User: The target is limonene-1,2-epoxide hydrolase: MTNIPAVRAFCEAWTSRDAEKIAALMTEDCFYHNVPMEPVVGRPAITQFIRGFLGDAQTVDFEILSIAEAEDGTVLTERVDHFDYGGRRVALPVMGSFKLKDGLVARWLDYFDMAPFAGAAAE

The starting nanobody, numbered sequentially like the target, is: QVQLQESGGGLVQAGGSLRVSCAASGRGFGGYTMAWFRQAPGKEREFLAAMNIFGGSEYGDSVRGRFTISRDYAKNSVDLQLDGLRPEDTAVYYCAASRNLRLSTDESEYDYWGQGTQVTVSS

A model of the two together, with the target as the first chain:
């Protein structure tokens, strides 16, 4: 039994931009950590985080480039996460780590580089 | 479109602390770079701090180490913790949002502005 299909379905659920639908694929006590940020724990807080983060995004697409399952069932993803905020487009390279419990995401870490978004106005 | 409202201003003694908050209406401030500026009477508006959608931050030189910006997607808020306050910190504090996803210290890059909250530091 592999966890890869569950992680693919989880990433696909982001296309809906429905925070409750996404959070329903996570455990009640899920640990969600965008590593450059503070972690968010628990489905209620995570649902509100996802809703706020999505904001006015018109499309979201988590493009999986590579996916693998470790011996302990942890799923690792190499992705490009695409967001379209009214024509303002982001393509964010991300490495993700997913631990599952009973087919639900129980711990999700995303590692990414903040440098493309750092710096002063006007080059 | 986002609407911004500041709160938390008031009178504080020199050396004290204050927390100003910026609430965003609607779907939240996902997809926006958020910033704080201030303007004292007779002075130009001064950049204080900014935070991009992924948590990267910049600070103005005059406040680095004393002020801390934080962003809570679940509460749709961006806060500025003001520590070590001095009389020269007396100003109207403004929250701003930019559709530009890169950080900017330039006020002309910000599309949406709150009405401001007064911070007064007595000696």
């Amino acid at each position: 039994m592999t966890n890869i299909p569950a992680v693919r379905a989880f990433c696909e659920a982001w296309t809906s931009r429905d925070a409750e639908k996404i959070a329903a694929l996570m455990t009640e006590d899920c640990f969600y950590h965008n590593v450059p940020m503070e972690p968010v724990v628990g489905r209620p807080a995570i649902t509100q985080f996802i809703r706020g983060f999505l904001g006015d995004a018109q499309t979201v697409d988590f493009e999986i480039l590579s996916i693998a399952e470790a011996e302990d069932g942890t799923v690792l993803t190499e992705r490009v996460d695409h967001f379209d905020y009214g024509g303002r487009r982001v393509a964010l390279p991300v490495m993700g780590s997913f631990k599952l419990k009973d087919g639900l995401v129980a711990r999700w870490l995303d590692y990414f580089d903040m440098a493309p978004f750092a710096g002063a106005a006007a080059e | 479109q986002v609407q911004l409202q500041e709160s938390g201003g008031g009178l504080v003694q020199a050396g004290g602390s204050l927390r100003v908050s910026c609430a965003a209406s609607g779907r939240g401030f996902g997809g926006y770079t958020m910033a704080w500026f201030r303007q004292a009477p007779g002075k130009e508006r001064e950049f204080l701090a900014a935070m991009n959608i992924f948590g990267g931050s910049e600070y103005g030189d005059s406040v680095r180490g004393r002020f801390t910006i934080s962003r809570d997607y679940a509460k749709n808020s961006v806060d500025l913790q003001l520590d070590g306050l001095r009389p020269e910190d007396t100003a109207v504090y403004y929250c701003a949002a930019s559709r530009n996803l890169r950080l900017s210290t330039d006020e002309s890059e910000y599309d949406y502005w709150g009405q401001g909250t007064q911070v007064t530091v007595s000696s």

Nothing here is measured: all structures and effects on binding are model predictions.

What does p.Gly31Arg/p.Arg99Leu/p.Arg102Thr do to the nanobody?

Model: The backbones of Gly31 in CDR1 and Arg99 in CDR3 hydrogen-bond to target Arg88, which Arg99 also lies against. Arg102 in CDR3 bonds to the target's Pro116 backbone. The variant ranks far worse and has no reliable placement. Those bonds may be disrupted, but no single mutation can be blamed.

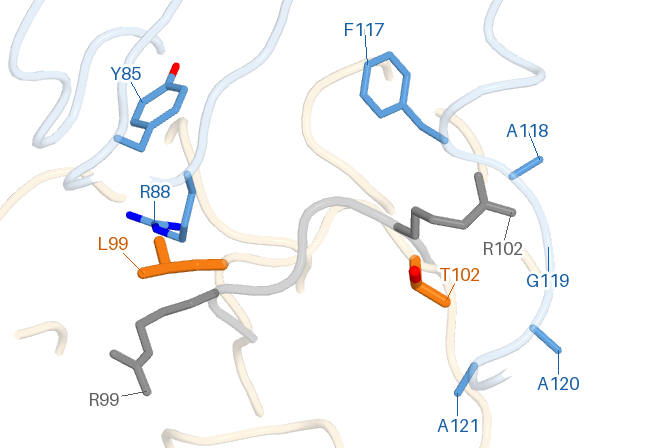
Mutations p.Arg99Leu/p.Arg102Thr overlaid on the baseline pose near target Arg88 and Phe117, with old side chains gray, new ones orange and target residues blue. These views use one predicted model apiece and draw its polar contacts as dashes; some don't hold up in repeat predictions, and the text doesn't count them.

User: What about p.Arg102Phe alone, at the residue bonding to target Pro116?

Model: It is predicted to destabilize the complex greatly, leaving the pose uncertain. Phenylalanine's side chain cannot donate a hydrogen bond, which probably matters here.

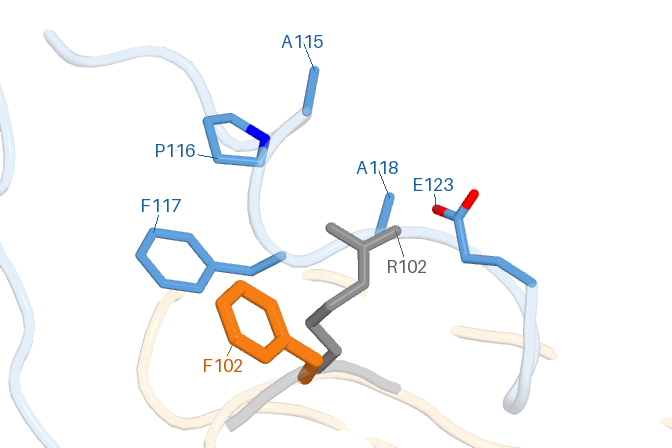
Mutation p.Arg102Phe overlaid on the baseline pose near target Pro116 and Phe117.

User: And p.Met34Phe, in CDR1?

Model: Met34 has no consistent target contact. The variant is inferior by the score and cannot be placed reliably. Contacts don't explain this, though a rigid ring might disturb the nanobody's own packing.

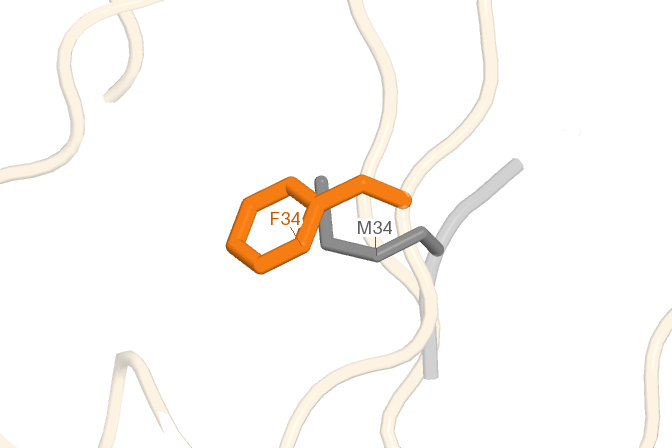
Mutation p.Met34Phe, with no target residue close enough to draw.

User: How does p.Ser104Tyr fare?

Model: Ser104 in CDR3 only grazes target Ala120. The calculation disfavors the variant and yields no dependable pose. Tyrosine may be too bulky here.

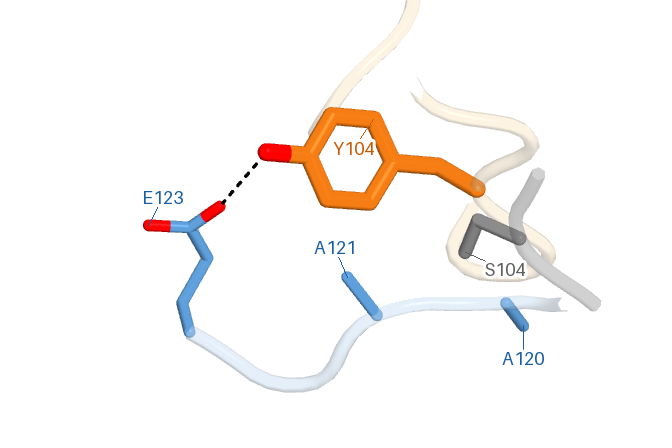
Mutation p.Ser104Tyr near target Ala120 and Ala121.

User: What happens with p.Tyr32Arg/p.Ile53Met/p.Arg102Ser?

Model: Tyr32 in CDR1 brushes target Asp56 and Arg88, Ile53 in CDR2 brushes target Phe53 and Tyr85, and Arg102 bonds to target Pro116. The variant is expected to be a weaker binder, with an unresolved pose. Serine's short reach is a plausible cause, but the other mutations may contribute.

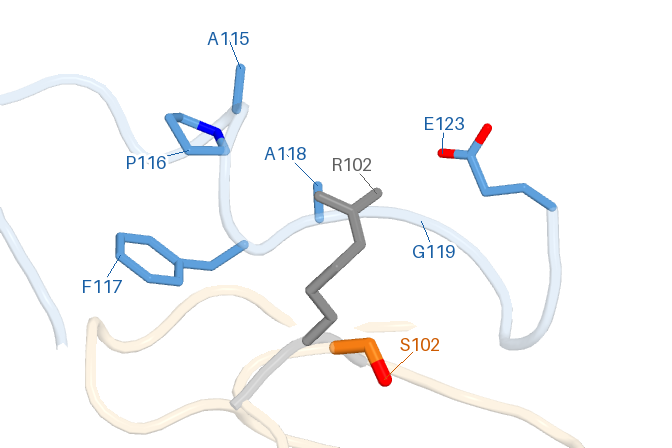
Mutation p.Arg102Ser overlaid on the baseline pose near target Pro116 and Phe117.

User: And p.Gly55Arg, in CDR2?

Model: Gly55 lightly touches target Met37 and Met114. This ranks much worse, with no trustworthy arrangement. Arginine may suit these nonpolar neighbors poorly, though such faint contacts settle little.

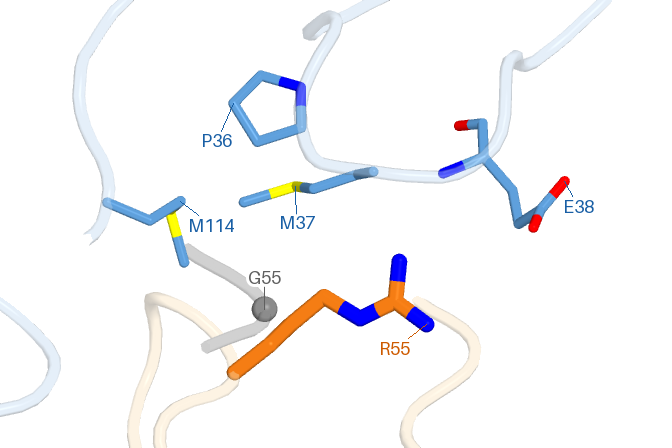
Mutation p.Gly55Arg near target Met37 and Met114.

User: What does p.Asn52Ala do?

Model: Asn52 in CDR2 hydrogen-bonds to the target's Phe117 backbone. The mutation is predicted to stabilize the complex and enters the baseline. Ala52 merely grazes target Phe117, so the bond appears dispensable. Perhaps a small nonpolar group sits more comfortably beside this greasy patch.

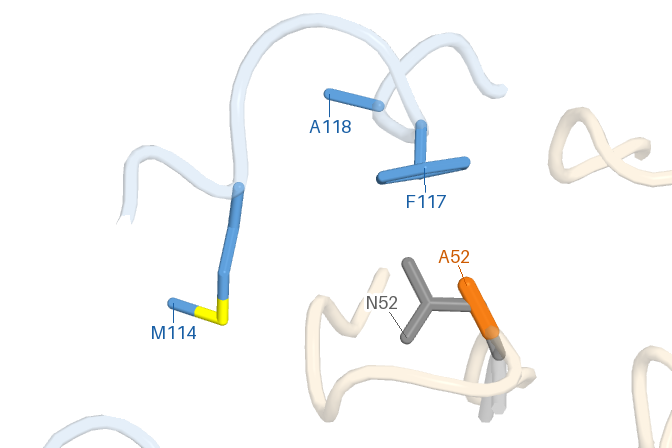
Mutation p.Asn52Ala near target Met114, Phe117 and Ala118.

User: How about p.Gly30Val on that baseline?

Model: Gly30 in CDR1 shares a backbone hydrogen bond with target Gly52. The calculation strongly disfavors the variant, and its pose is uncertain. Branched valine may restrict the backbone shape this bond needs.

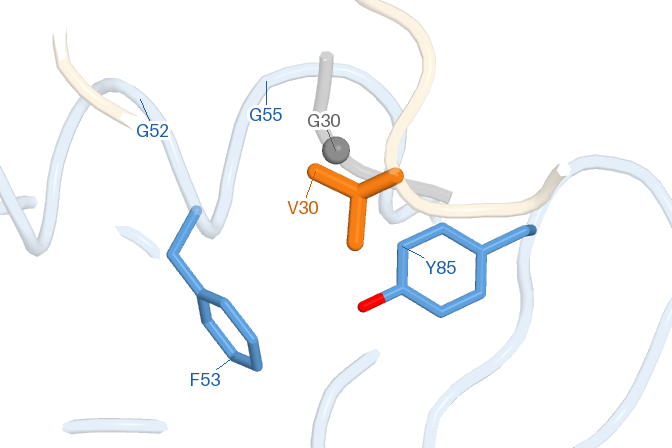
Mutation p.Gly30Val near target Gly52, Phe53 and Tyr85.

User: And p.Phe54Trp/p.Leu103Phe/p.Ser104Asn?

Model: Phe54 in CDR2 nestles among target Phe53, Val90, Leu92, Phe112 and Phe117. In CDR3, Leu103 bonds backbone to backbone with target Phe117, while Ser104 has no regular partner. The variant is far inferior by the score.

Trp54 keeps those neighbors except Phe112, Phe103 trades the bond for packing against target Ala118, and Asn104 finds no steady partner. Arg102 gains target Ala120 but loses a bond to the target's Ala118 backbone. The larger rings may jointly unseat both loops.

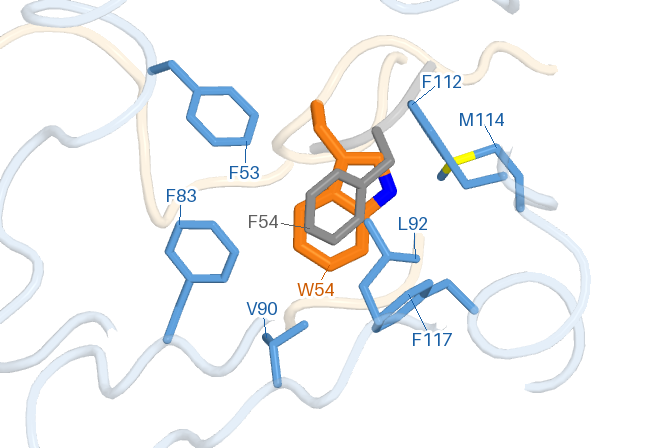
Mutation p.Phe54Trp among target Phe53, Leu92, Phe112 and Phe117.

User: What about p.Arg27Tyr, in CDR1?

Model: Arg27 rests against target Asp56 and forms a salt bridge with it. A weaker binder is expected. Tyr27 only skims target Gly55 and Asp56, so the missing charge is a likely cause. Elsewhere, Phe54 loses target Phe112, and Arg102 loses its bond to target Ala118 while reaching Ala121.

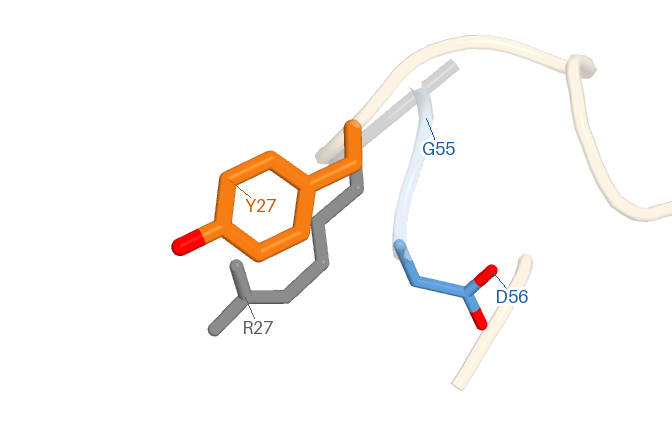
Mutation p.Arg27Tyr beside target Gly55 and Asp56.

User: How does p.Phe29Leu/p.Gly31Pro/p.Arg99Ser do?

Model: Phe29 in CDR1 grazes target Gly52, while Gly31 and Arg99 hold target Arg88 through their backbones. The variant ranks far worse, without a credible pose. Proline stiffens the backbone and lacks an amide hydrogen, which could disturb that hold, but its effect isn't isolated.

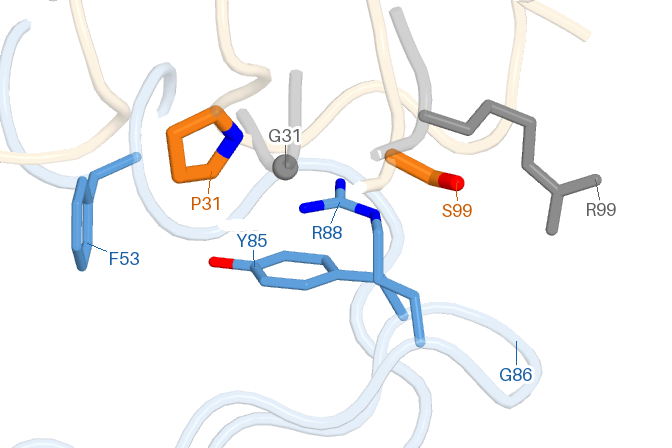
Mutations p.Gly31Pro/p.Arg99Ser near target Tyr85 and Arg88.

User: And p.Arg27Gln/p.Arg99Ser/p.Leu103Pro?

Model: These residues supply the salt bridge to target Asp56 and backbone bonds to target Arg88 and Phe117, respectively. The combination is predicted to destabilize the complex. Gln27 just brushes target Asp56, Ser99 only packs against target Arg88, and Pro103 skims target Phe117 through Ala120. Nanobody Glu58 gains target Gly119, apparently too little to offset the lost polar links.

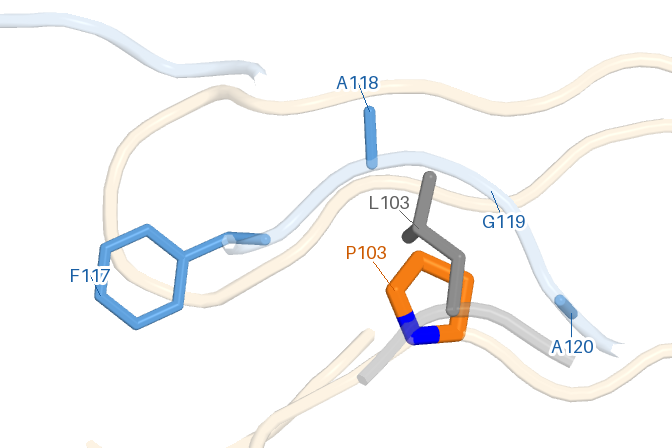
Mutation p.Leu103Pro beside target Phe117 through Ala120.

User: What does p.Gly56Val do?

Model: Gly56 in CDR2 makes only faint contact with target Met114. The variant is superior by the score and becomes the baseline. Val56 packs against target Met114, Phe117 and Ala118, and Leu101 in CDR3 gains target Arg88. Valine probably covers hydrophobic surface that glycine leaves bare.

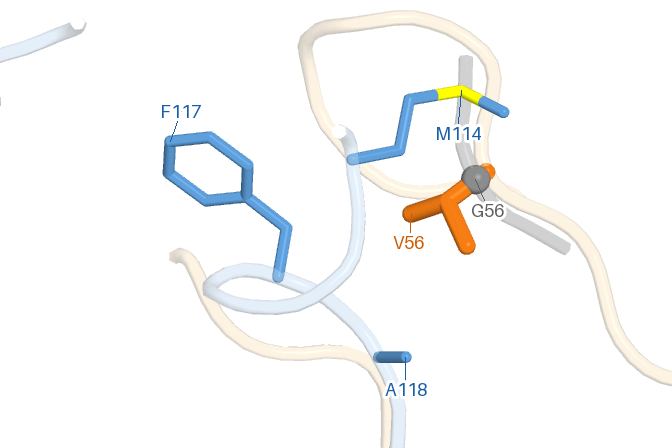
Mutation p.Gly56Val near target Met114, Phe117 and Ala118.

User: How does p.Gly30Val fare on this baseline?

Model: Gly30 now just brushes target Gly52, Phe53 and Tyr85. The variant ranks worse. Val30 does pack against target Phe53 and Tyr85, and Tyr32 gains target Arg88, but Arg99's backbone bond and Leu101's contact with that arginine disappear. The rearrangement seemingly costs more than it returns.

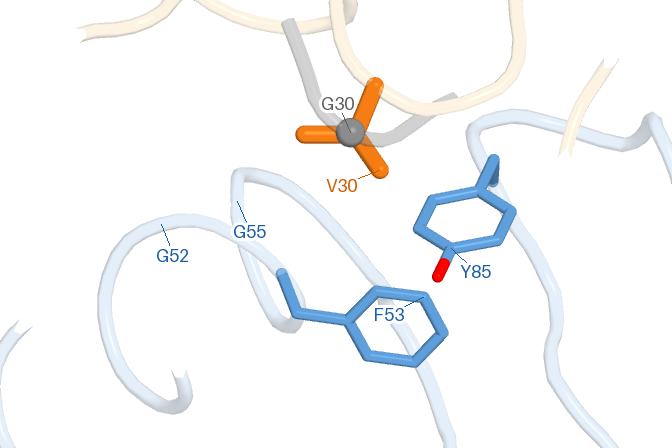
Mutation p.Gly30Val beside target Gly52, Phe53 and Tyr85.

User: What about p.Phe29Asn/p.Gly30Val/p.Gly55Glu?

Model: The contacts are all light: Phe29 with target Gly52, Gly30 as before, and Gly55 with target Met37 and Met114. This variant is expected to be a stronger binder and becomes the baseline.

Asn29 has no steady partner, Val30 packs against target Phe53 and Tyr85, and Glu55 and Phe54 both meet target Met37. Tyr32 gains target Arg88, though Arg99 loses its bond there. Framework Tyr73 and Ala74 lose target Met37 and Gln48, respectively.

Since Val30 alone is disfavored, the gain presumably needs one or both accompanying mutations. Position 55 evidently can hold a long side chain in this setting, so size alone may not explain the arginine result.

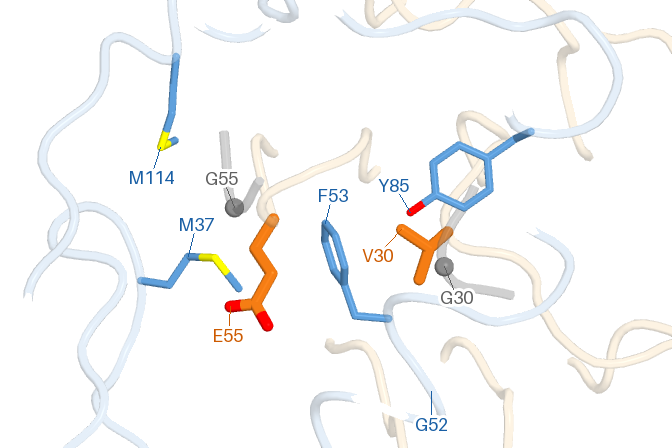
Mutations p.Gly30Val/p.Gly55Glu near target Met37, Phe53 and Tyr85.

User: And p.Thr33Ser, in CDR1?

Model: Thr33 has no consistent target contact. The variant ranks about the same, so the baseline stays. Ser33 also lacks a steady partner. Ala74 gains target Gln48 and Leu101 gains target Val90, while Phe54 loses that valine and Arg99 loses target Arg88. These shifts may cancel out.

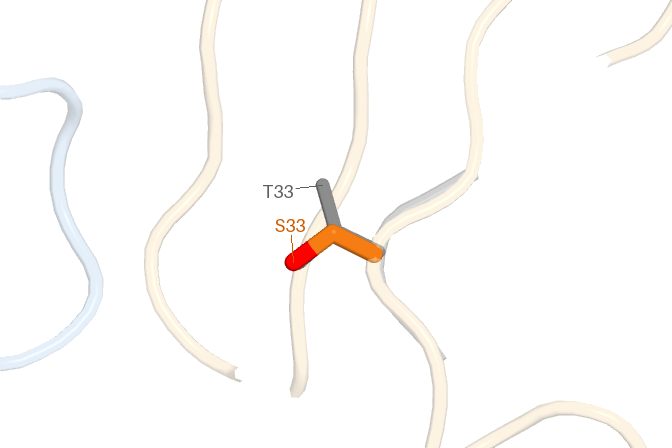
Mutation p.Thr33Ser, with no target residue near enough to show.

User: Which design is best overall?

Model: The one carrying p.Phe29Asn/p.Gly30Val/p.Asn52Ala/p.Gly55Glu/p.Gly56Val ranks far better than the start and has a confidently predicted interface: QVQLQESGGGLVQAGGSLRVSCAASGRGNVGYTMAWFRQAPGKEREFLAAMAIFEVSEYGDSVRGRFTISRDYAKNSVDLQLDGLRPEDTAVYYCAASRNLRLSTDESEYDYWGQGTQVTVSS

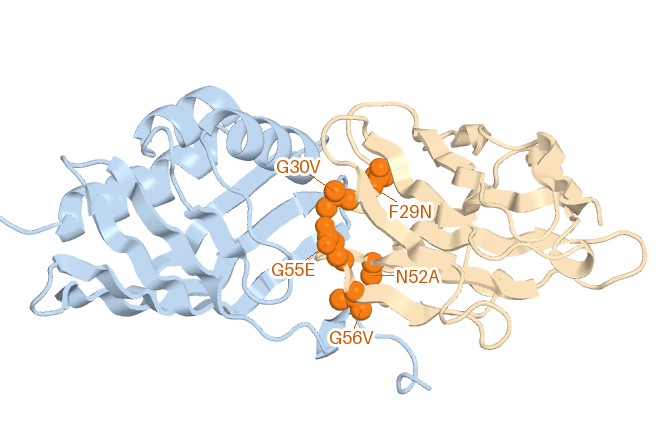
The final complex, with the target pale blue, the nanobody pale orange and side chains that differ from the start as orange spheres.

User: What does this target want from a binder?

Model: The predictions favor a hydrophobic center supplied by CDR2. Phe54 sits among target Met37, Phe53, Val90, Leu92, Phe112 and Phe117, and Ile53 meets target Phe53, Tyr85 and Phe117. Small Ala52 is preferred to asparagine, and compact Val56 covers target Met114, Phe117 and Ala118. Framework Tyr73 adds a ring against target Phe49, Gly52 and Phe53.

Around that center, they favor keeping the polar anchors. Long, hydrogen-donating Arg102 reaches the target's Pro116 and Ala118 backbone, and Leu103 pairs its backbone with target Phe117. Flexible Gly31 bonds to target Arg88, which Tyr32, Arg99 and Leu101 pack against. Arginine beats tyrosine at 27, although in the final design it rests against target Gly55 without the salt bridge. Val30 is favored only in the variant that also has Asn29 and Glu55.

The calculation disfavors aromatic replacements at nanobody positions 27, 34, 102 and 104, and arginine at 55. Proline at 31 or 103 and larger rings at 54 and 103 also look best avoided, though they appear only in combinations.